Side-chain changes in a nanobody against ATG12

An arginine projects from a helix of the ubiquitin-like protein ATG12, the target here, and the starting nanobody surrounded it with acidic, polar and aromatic side chains. Nearby, the nanobody's CDR3 loop ran along a target strand. Nothing was tested at the bench: all structures and all effects on binding are computed predictions.

Target sequence: MSDCLTHSYIYIDVLLKAVGDTPIMKTKKWSVEKGRTVQSLSQFISRFLKMEANEQLFIYVNQSFSPSPDQEVGVLFECFGSDGKLVLHYCKSQAWG

Starting nanobody: EVQLVESGGGLVQPGGSLRLSCAASGFTFSNYEMSWVRQAPGKGLEWIGTIDTGGDTDYNPSLKSLVTISRDNSKNTLYLQMNSLRAEDTATYYCAALGEVKEGGEDITRLYWGQGTTVTVSS

In silico complex, binder last:
Amino acid sequence: MSDCLTHSYIYIDVLLKAVGDTPIMKTKKWSVEKGRTVQSLSQFISRFLKMEANEQLFIYVNQSFSPSPDQEVGVLFECFGSDGKLVLHYCKSQAWG
Amino acid sequence: EVQLVESGGGLVQPGGSLRLSCAASGFTFSNYEMSWVRQAPGKGLEWIGTIDTGGDTDYNPSLKSLVTISRDNSKNTLYLQMNSLRAEDTATYYCAALGEVKEGGEDITRLYWGQGTTVTVSS
């Protein structure tokens, strides 16, 4: 468990940043339960962006790697969080831009 | 304190119908966009549909003919009606709530997720 998290916290703050020509969300800070997976978060980001069913959303940590869809966001927060938030980058194109 | 509790799951025969409910508490239900999502055994999550605060619905095109989402803000309850069920509709069904709140002068998106109810479609 990260030093910034206690047993009683159930939510983390996620800051979402668009990459390349991907639309910028109006509300970039999300409060999400620790136990949610990257896949579950991706579903709601896609809905918020009004993406078509045939479009794919890519999620990256530190602009360098894509976590497993089954990865819990709380674990990512413990490992890669800073200043009370987890920064994730999102894009519609797999090419990092 | 926030809870989303799905109910109405169970065993149903192919061709049957089922209505799922999601009881919400701990937040202002009428201010949240509500969604149904499912996960079949061994498969990823599949979005079923969403109903906004004004009652307008949007559905996964592959499921649109089989499902109807409704909400009753006076009962803090979200519903999913499913018809003509098939074996491939066997899954755990989750409700989720997405809304915006202001915290410390900032707009923040809150995402809440239920624990799910299991539907089995089998002879």

Residues are numbered sequentially along each chain, not by an antibody scheme. Each mutant was compared with its parent sequence, the best design up to that point.

The first mutant carried R110H in CDR3, where the arginine lay against target S31. Predicted binding was stronger, and the change was kept. Histidine rested on the same serine, so the contacts do not explain the gain, though a compact ring may suit this spot better than a long, charged chain.

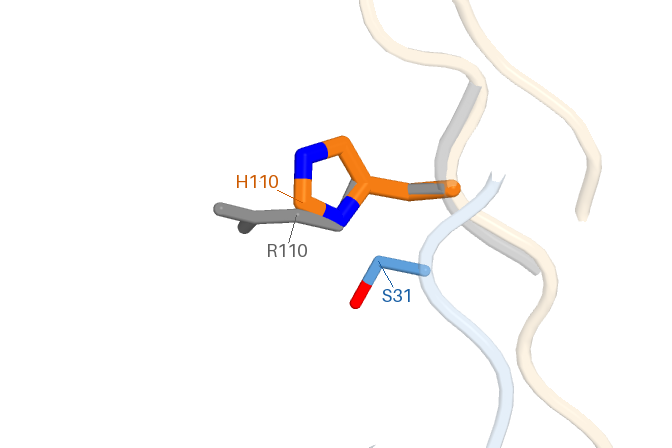
R110H beside target S31, with the old side chain in gray, the new one in orange and target residues in blue. These views use one predicted model apiece and draw its polar contacts as dashes; the description keeps to bonds found in a majority of the models.

Next came T50D/D58I/Y112G. In CDR2, T50 had hydrogen-bonded to target R47 and D58 had formed a salt bridge with it, while Y112 in CDR3 had leaned on target Y11. The mutant scored far below the parent sequence. It could not be placed reliably on the target. Losing a charge pair and an aromatic contact together could account for that, but no single change can be blamed.

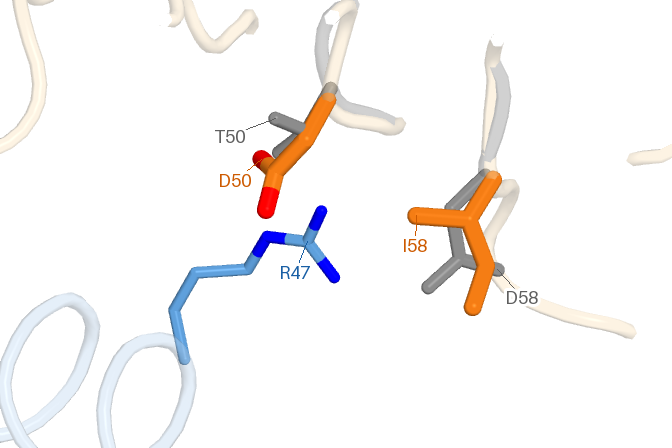
T50D and D58I near target R47, with the mutant overlaid on the parent's pose.

L111K replaced a CDR3 leucine whose side chain met target F44 and whose backbone hydrogen-bonded to that of target S31. The change was predicted to be severely damaging. No dependable binding arrangement emerged, probably because burying a charged lysine against phenylalanine strips away its water without offering a polar partner.

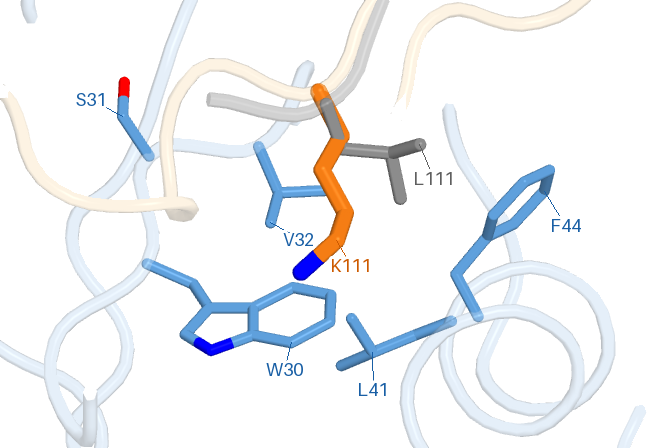
L111K overlaid on the parent's pose, among target W30, S31, V32, L41 and F44.

E33D/D107W/T109P altered CDR1 and CDR3. Binder E33 had formed a salt bridge with target R47, D107 had only grazed target T27 and K29, and T109 had touched target W30 while pairing backbone to backbone with K29 and S31. Predicted binding was much weaker, and the complex was too uncertain to read. Proline lacks the amide hydrogen used in strand pairing and aspartate has less reach than glutamate, so either may have contributed.

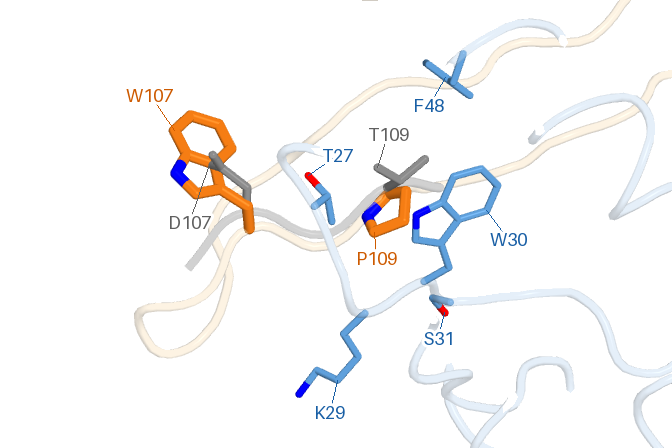
T109P and D107W with target T27, K29, W30, S31 and F48.

T109V exchanged the hydroxyl of that same threonine, beside target W30, for a methyl group. This mutant was superior by the score and became the parent sequence. Valine kept the backbone pairing and the W30 contact, and also reached target K28 and F48. Elsewhere, binder E100 traded its hydrogen bond to target T27 for a salt bridge with K28, and binder L45 lost a backbone hydrogen bond to target Q39. Valine shares threonine's strand-friendly branched shape, and its nonpolar surface probably suited the aromatic neighbors better.

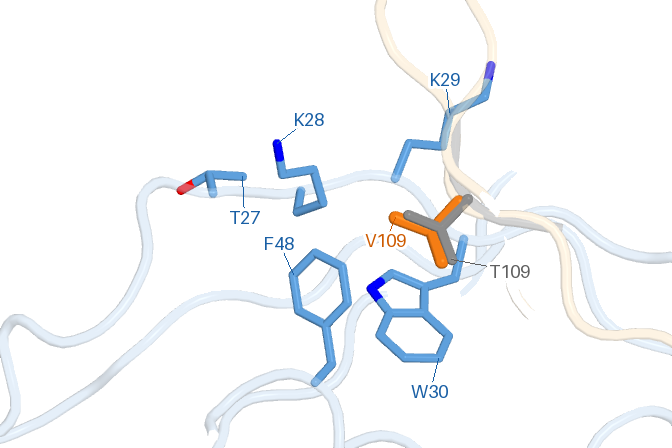
T109V with target T27, K28, K29, W30 and F48.

L98F enlarged a CDR3 leucine that now sat against target W30 and F48. It scored below the parent sequence. The ring met target F44 and F48 but left W30. Although binder I108 gained contact with W30 and L45 recovered its hydrogen bond, target R47 lost its salt bridge with binder E33 and its close fit against T50. The extra bulk may have disturbed the arrangement around the arginine.

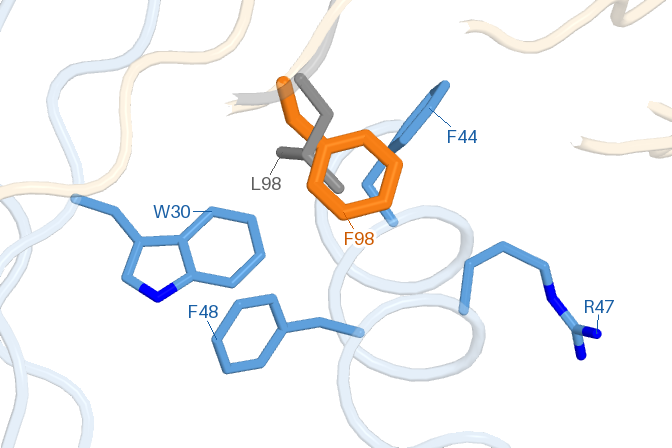
L98F with target W30, F44, R47 and F48.

K102Y/D107W/I108V lay wholly within CDR3. K102 had made no lasting contact, D107 had brushed target K28 and K29, and I108 had rested on K29. The combination was predicted to be advantageous, and all three changes were carried forward. Y102 still had no steady partner, W107 settled on target T27, and V108 touched both K29 and W30. Binder V109 also reached T27, and E100 gave up target K28 to lie against T27 and hydrogen-bond to it. A snugger loop is a plausible reason, but the credit cannot be divided. D107W had also been part of a much poorer mutant, which shows how little a combined result says about one member.

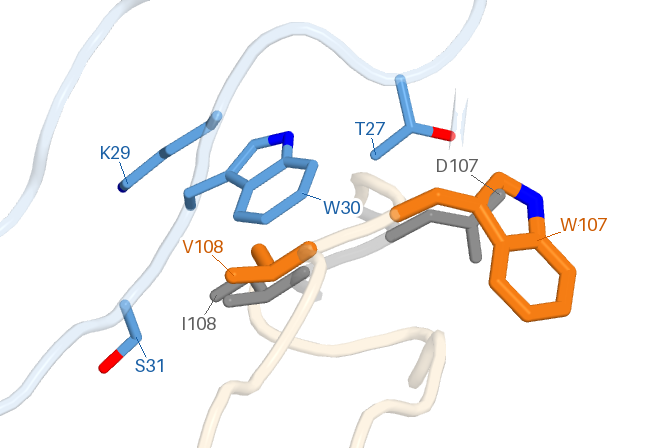
I108V and D107W with target T27, K29, W30 and S31.

H110Q put a flexible amide in place of the binder histidine lying on target S31. Predicted binding was far weaker than for the new parent sequence. Glutamine hardly reached the serine, and binder E100 and W107 no longer nestled against target T27. The ring may have helped to seat the wider loop.

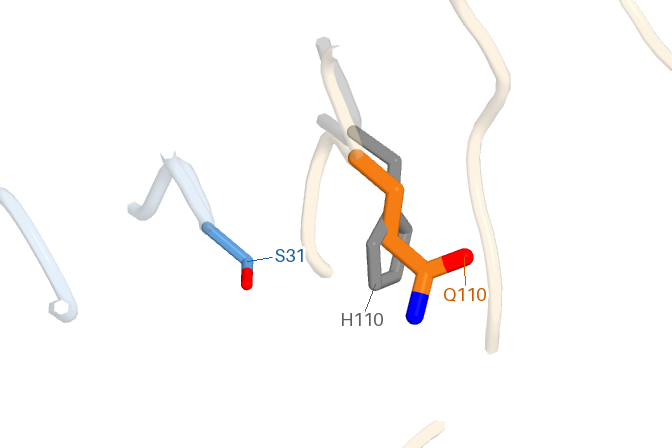
H110Q beside target S31.

E33Q removed the charge from the CDR1 glutamate paired with target R47. The mutant was inferior by the score. Glutamine found no stable contact, and binder E100 lost its close fit on target T27. Since the two side chains are nearly the same size, the charge was probably what mattered.

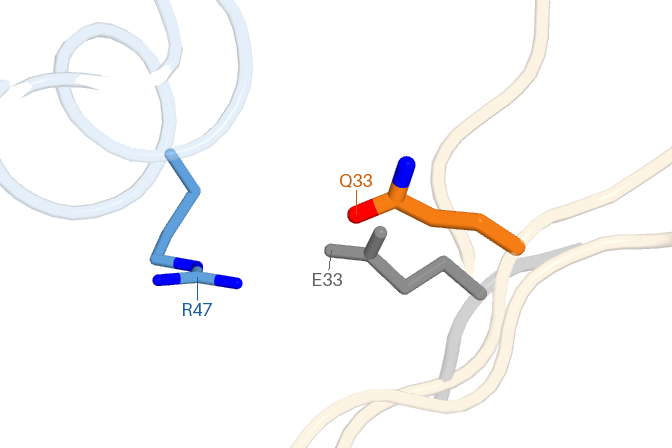
E33Q beside target R47.

H110R restored the binder's original arginine where histidine met target S31. It scored far below the parent sequence, agreeing in direction with the first mutant. Arginine now only skimmed the serine. Binder E100 and W107 no longer lay snugly on target T27, and E100 touched target F48, again suggesting that position 110 influences how the loop sits.

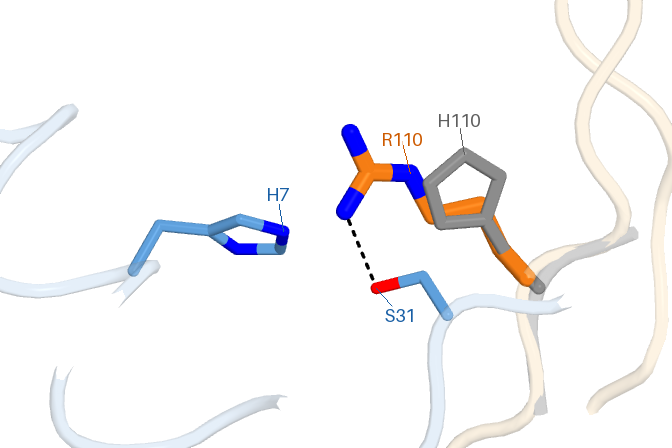
H110R with target H7 and S31.

T50E placed an acid where the CDR2 threonine touched and hydrogen-bonded to target R47. The change was predicted to be tolerated, with about the same score, and the parent sequence kept threonine. A salt bridge to R47 replaced the earlier contacts. With binder E33 and D58 already at that arginine, another negative charge may have repaid only what was lost.

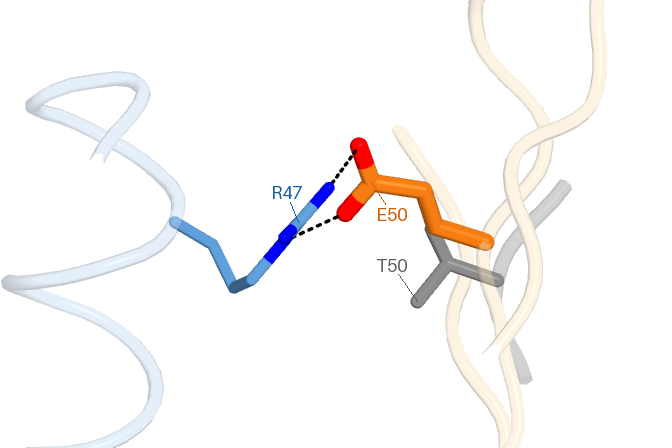
T50E beside target R47.

S35Y/V109N/H110E followed. S35 in CDR1 had touched target F44, V109 had contacted target T27, W30 and F48, and H110 had lain on target S31. By the score, this mutant was greatly inferior. Tyrosine reached both F44 and R47. Asparagine kept the strand pairing and hydrogen-bonded to the T27 backbone but lost F48, while glutamate scarcely met S31. Other replacements of H110 were very costly alone, so that change may have sufficed, leaving the effects of the other two unknown.

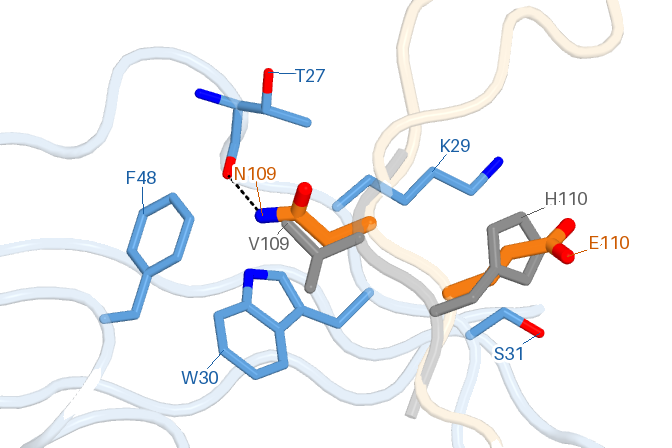
V109N and H110E with target T27, K29, W30, S31 and F48.

Y112V shortened the CDR3 side chain that leaned on target Y11. Predicted binding was weaker. Valine made only glancing contact with the target's Y11 and E33, and binder E100 and W107 loosened from target T27. It was probably too short to stand in for the aromatic ring.

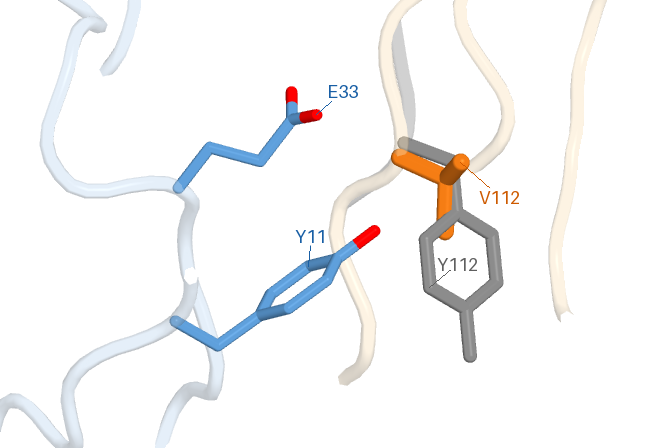
Y112V with target Y11 and E33.

H110L swapped the binder histidine on target S31 for a hydrophobic residue of similar size. This was predicted to be highly damaging. Leucine made little contact with the serine, and binder E100 leaned on target F48 instead of T27. With amide, basic and aliphatic side chains all trailing histidine, its flat, polar ring seems to be the useful feature, though so modest a contact does not fully explain the large losses.

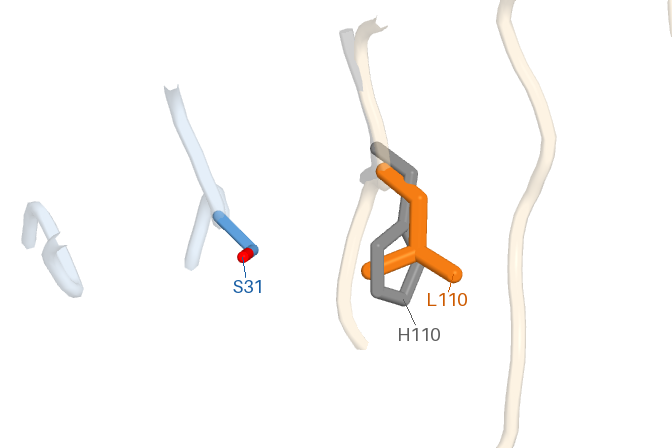
H110L beside target S31.

E100Q neutralized the CDR3 glutamate that lay against target T27 and hydrogen-bonded to it. The mutant scored below the parent sequence. Glutamine kept the hydrogen bond but rested on target F48, and binder W107 lost its contact with T27. A carboxylate may hold this part of the loop in place better than an amide.

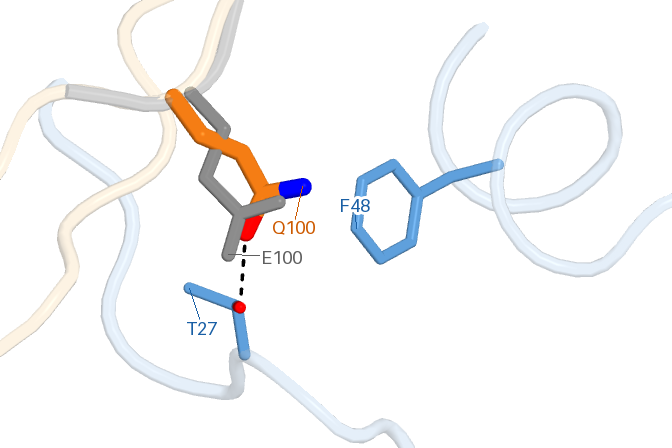
E100Q with target T27 and F48.

E100I made the same binder position, next to target T27, entirely nonpolar. Predicted binding was much weaker. Isoleucine touched target F48, the hydrogen bond was gone, and binder W107 again left T27. The order of glutamate, then glutamine, then isoleucine suggests that both charge and hydrogen bonding contributed.

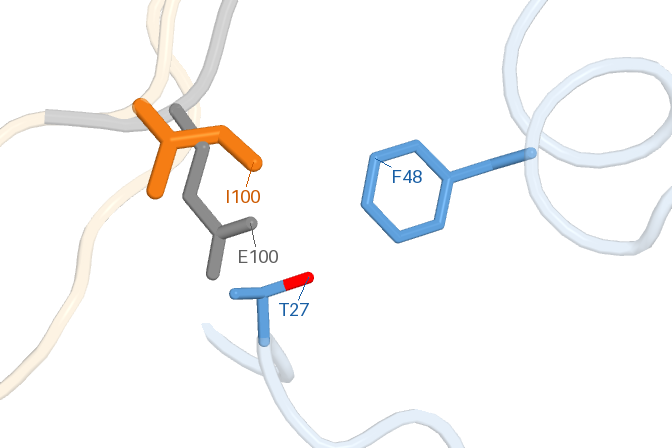
E100I with target T27 and F48.

The best design overall was therefore K102Y/D107W/I108V/T109V/R110H. It scored far above the starting nanobody, and its interface was predicted with moderate confidence.

Final nanobody: EVQLVESGGGLVQPGGSLRLSCAASGFTFSNYEMSWVRQAPGKGLEWIGTIDTGGDTDYNPSLKSLVTISRDNSKNTLYLQMNSLRAEDTATYYCAALGEVYEGGEWVVHLYWGQGTTVTVSS

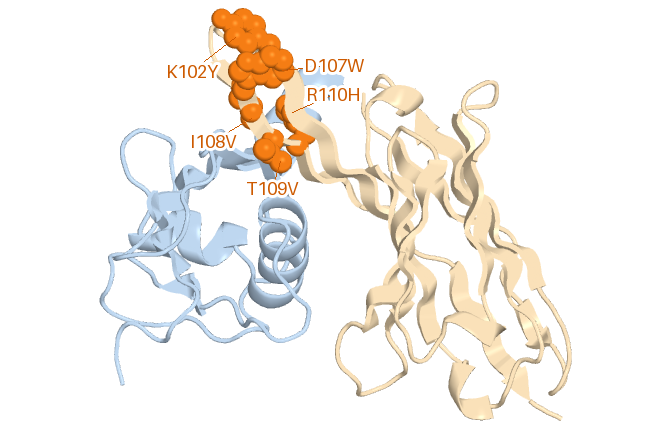
The final complex, with the target in pale blue, the binder in pale orange and side chains that differ from the start as orange spheres.

Against this target, the predictions favor a CDR3 that pairs with the backbone of target K29 and S31 through binder positions 109 and 111 and covers target W30, F44 and F48 with moderately sized hydrophobic residues: valine at 109 and leucines at 98 and 111. They favor histidine at 110, tyrosine at 112 against target Y11, and glutamate at 100 against target T27. Binder Y102, W107 and V108 are supported only as a set.

Around target R47, they favor glutamate at binder position 33 and accept threonine or glutamate at 50. Binder D58 also paired with that arginine but was never changed alone. Framework residues V37, L45, W47 and W113 lay against the target helix, and no alternatives were tried there. The changes the predictions discourage are a charged lysine at 111, a bulkier ring at 98, a small side chain at 112, loss of the acid at 33 or 100, replacement of H110 and, on less direct evidence, proline in the paired strand.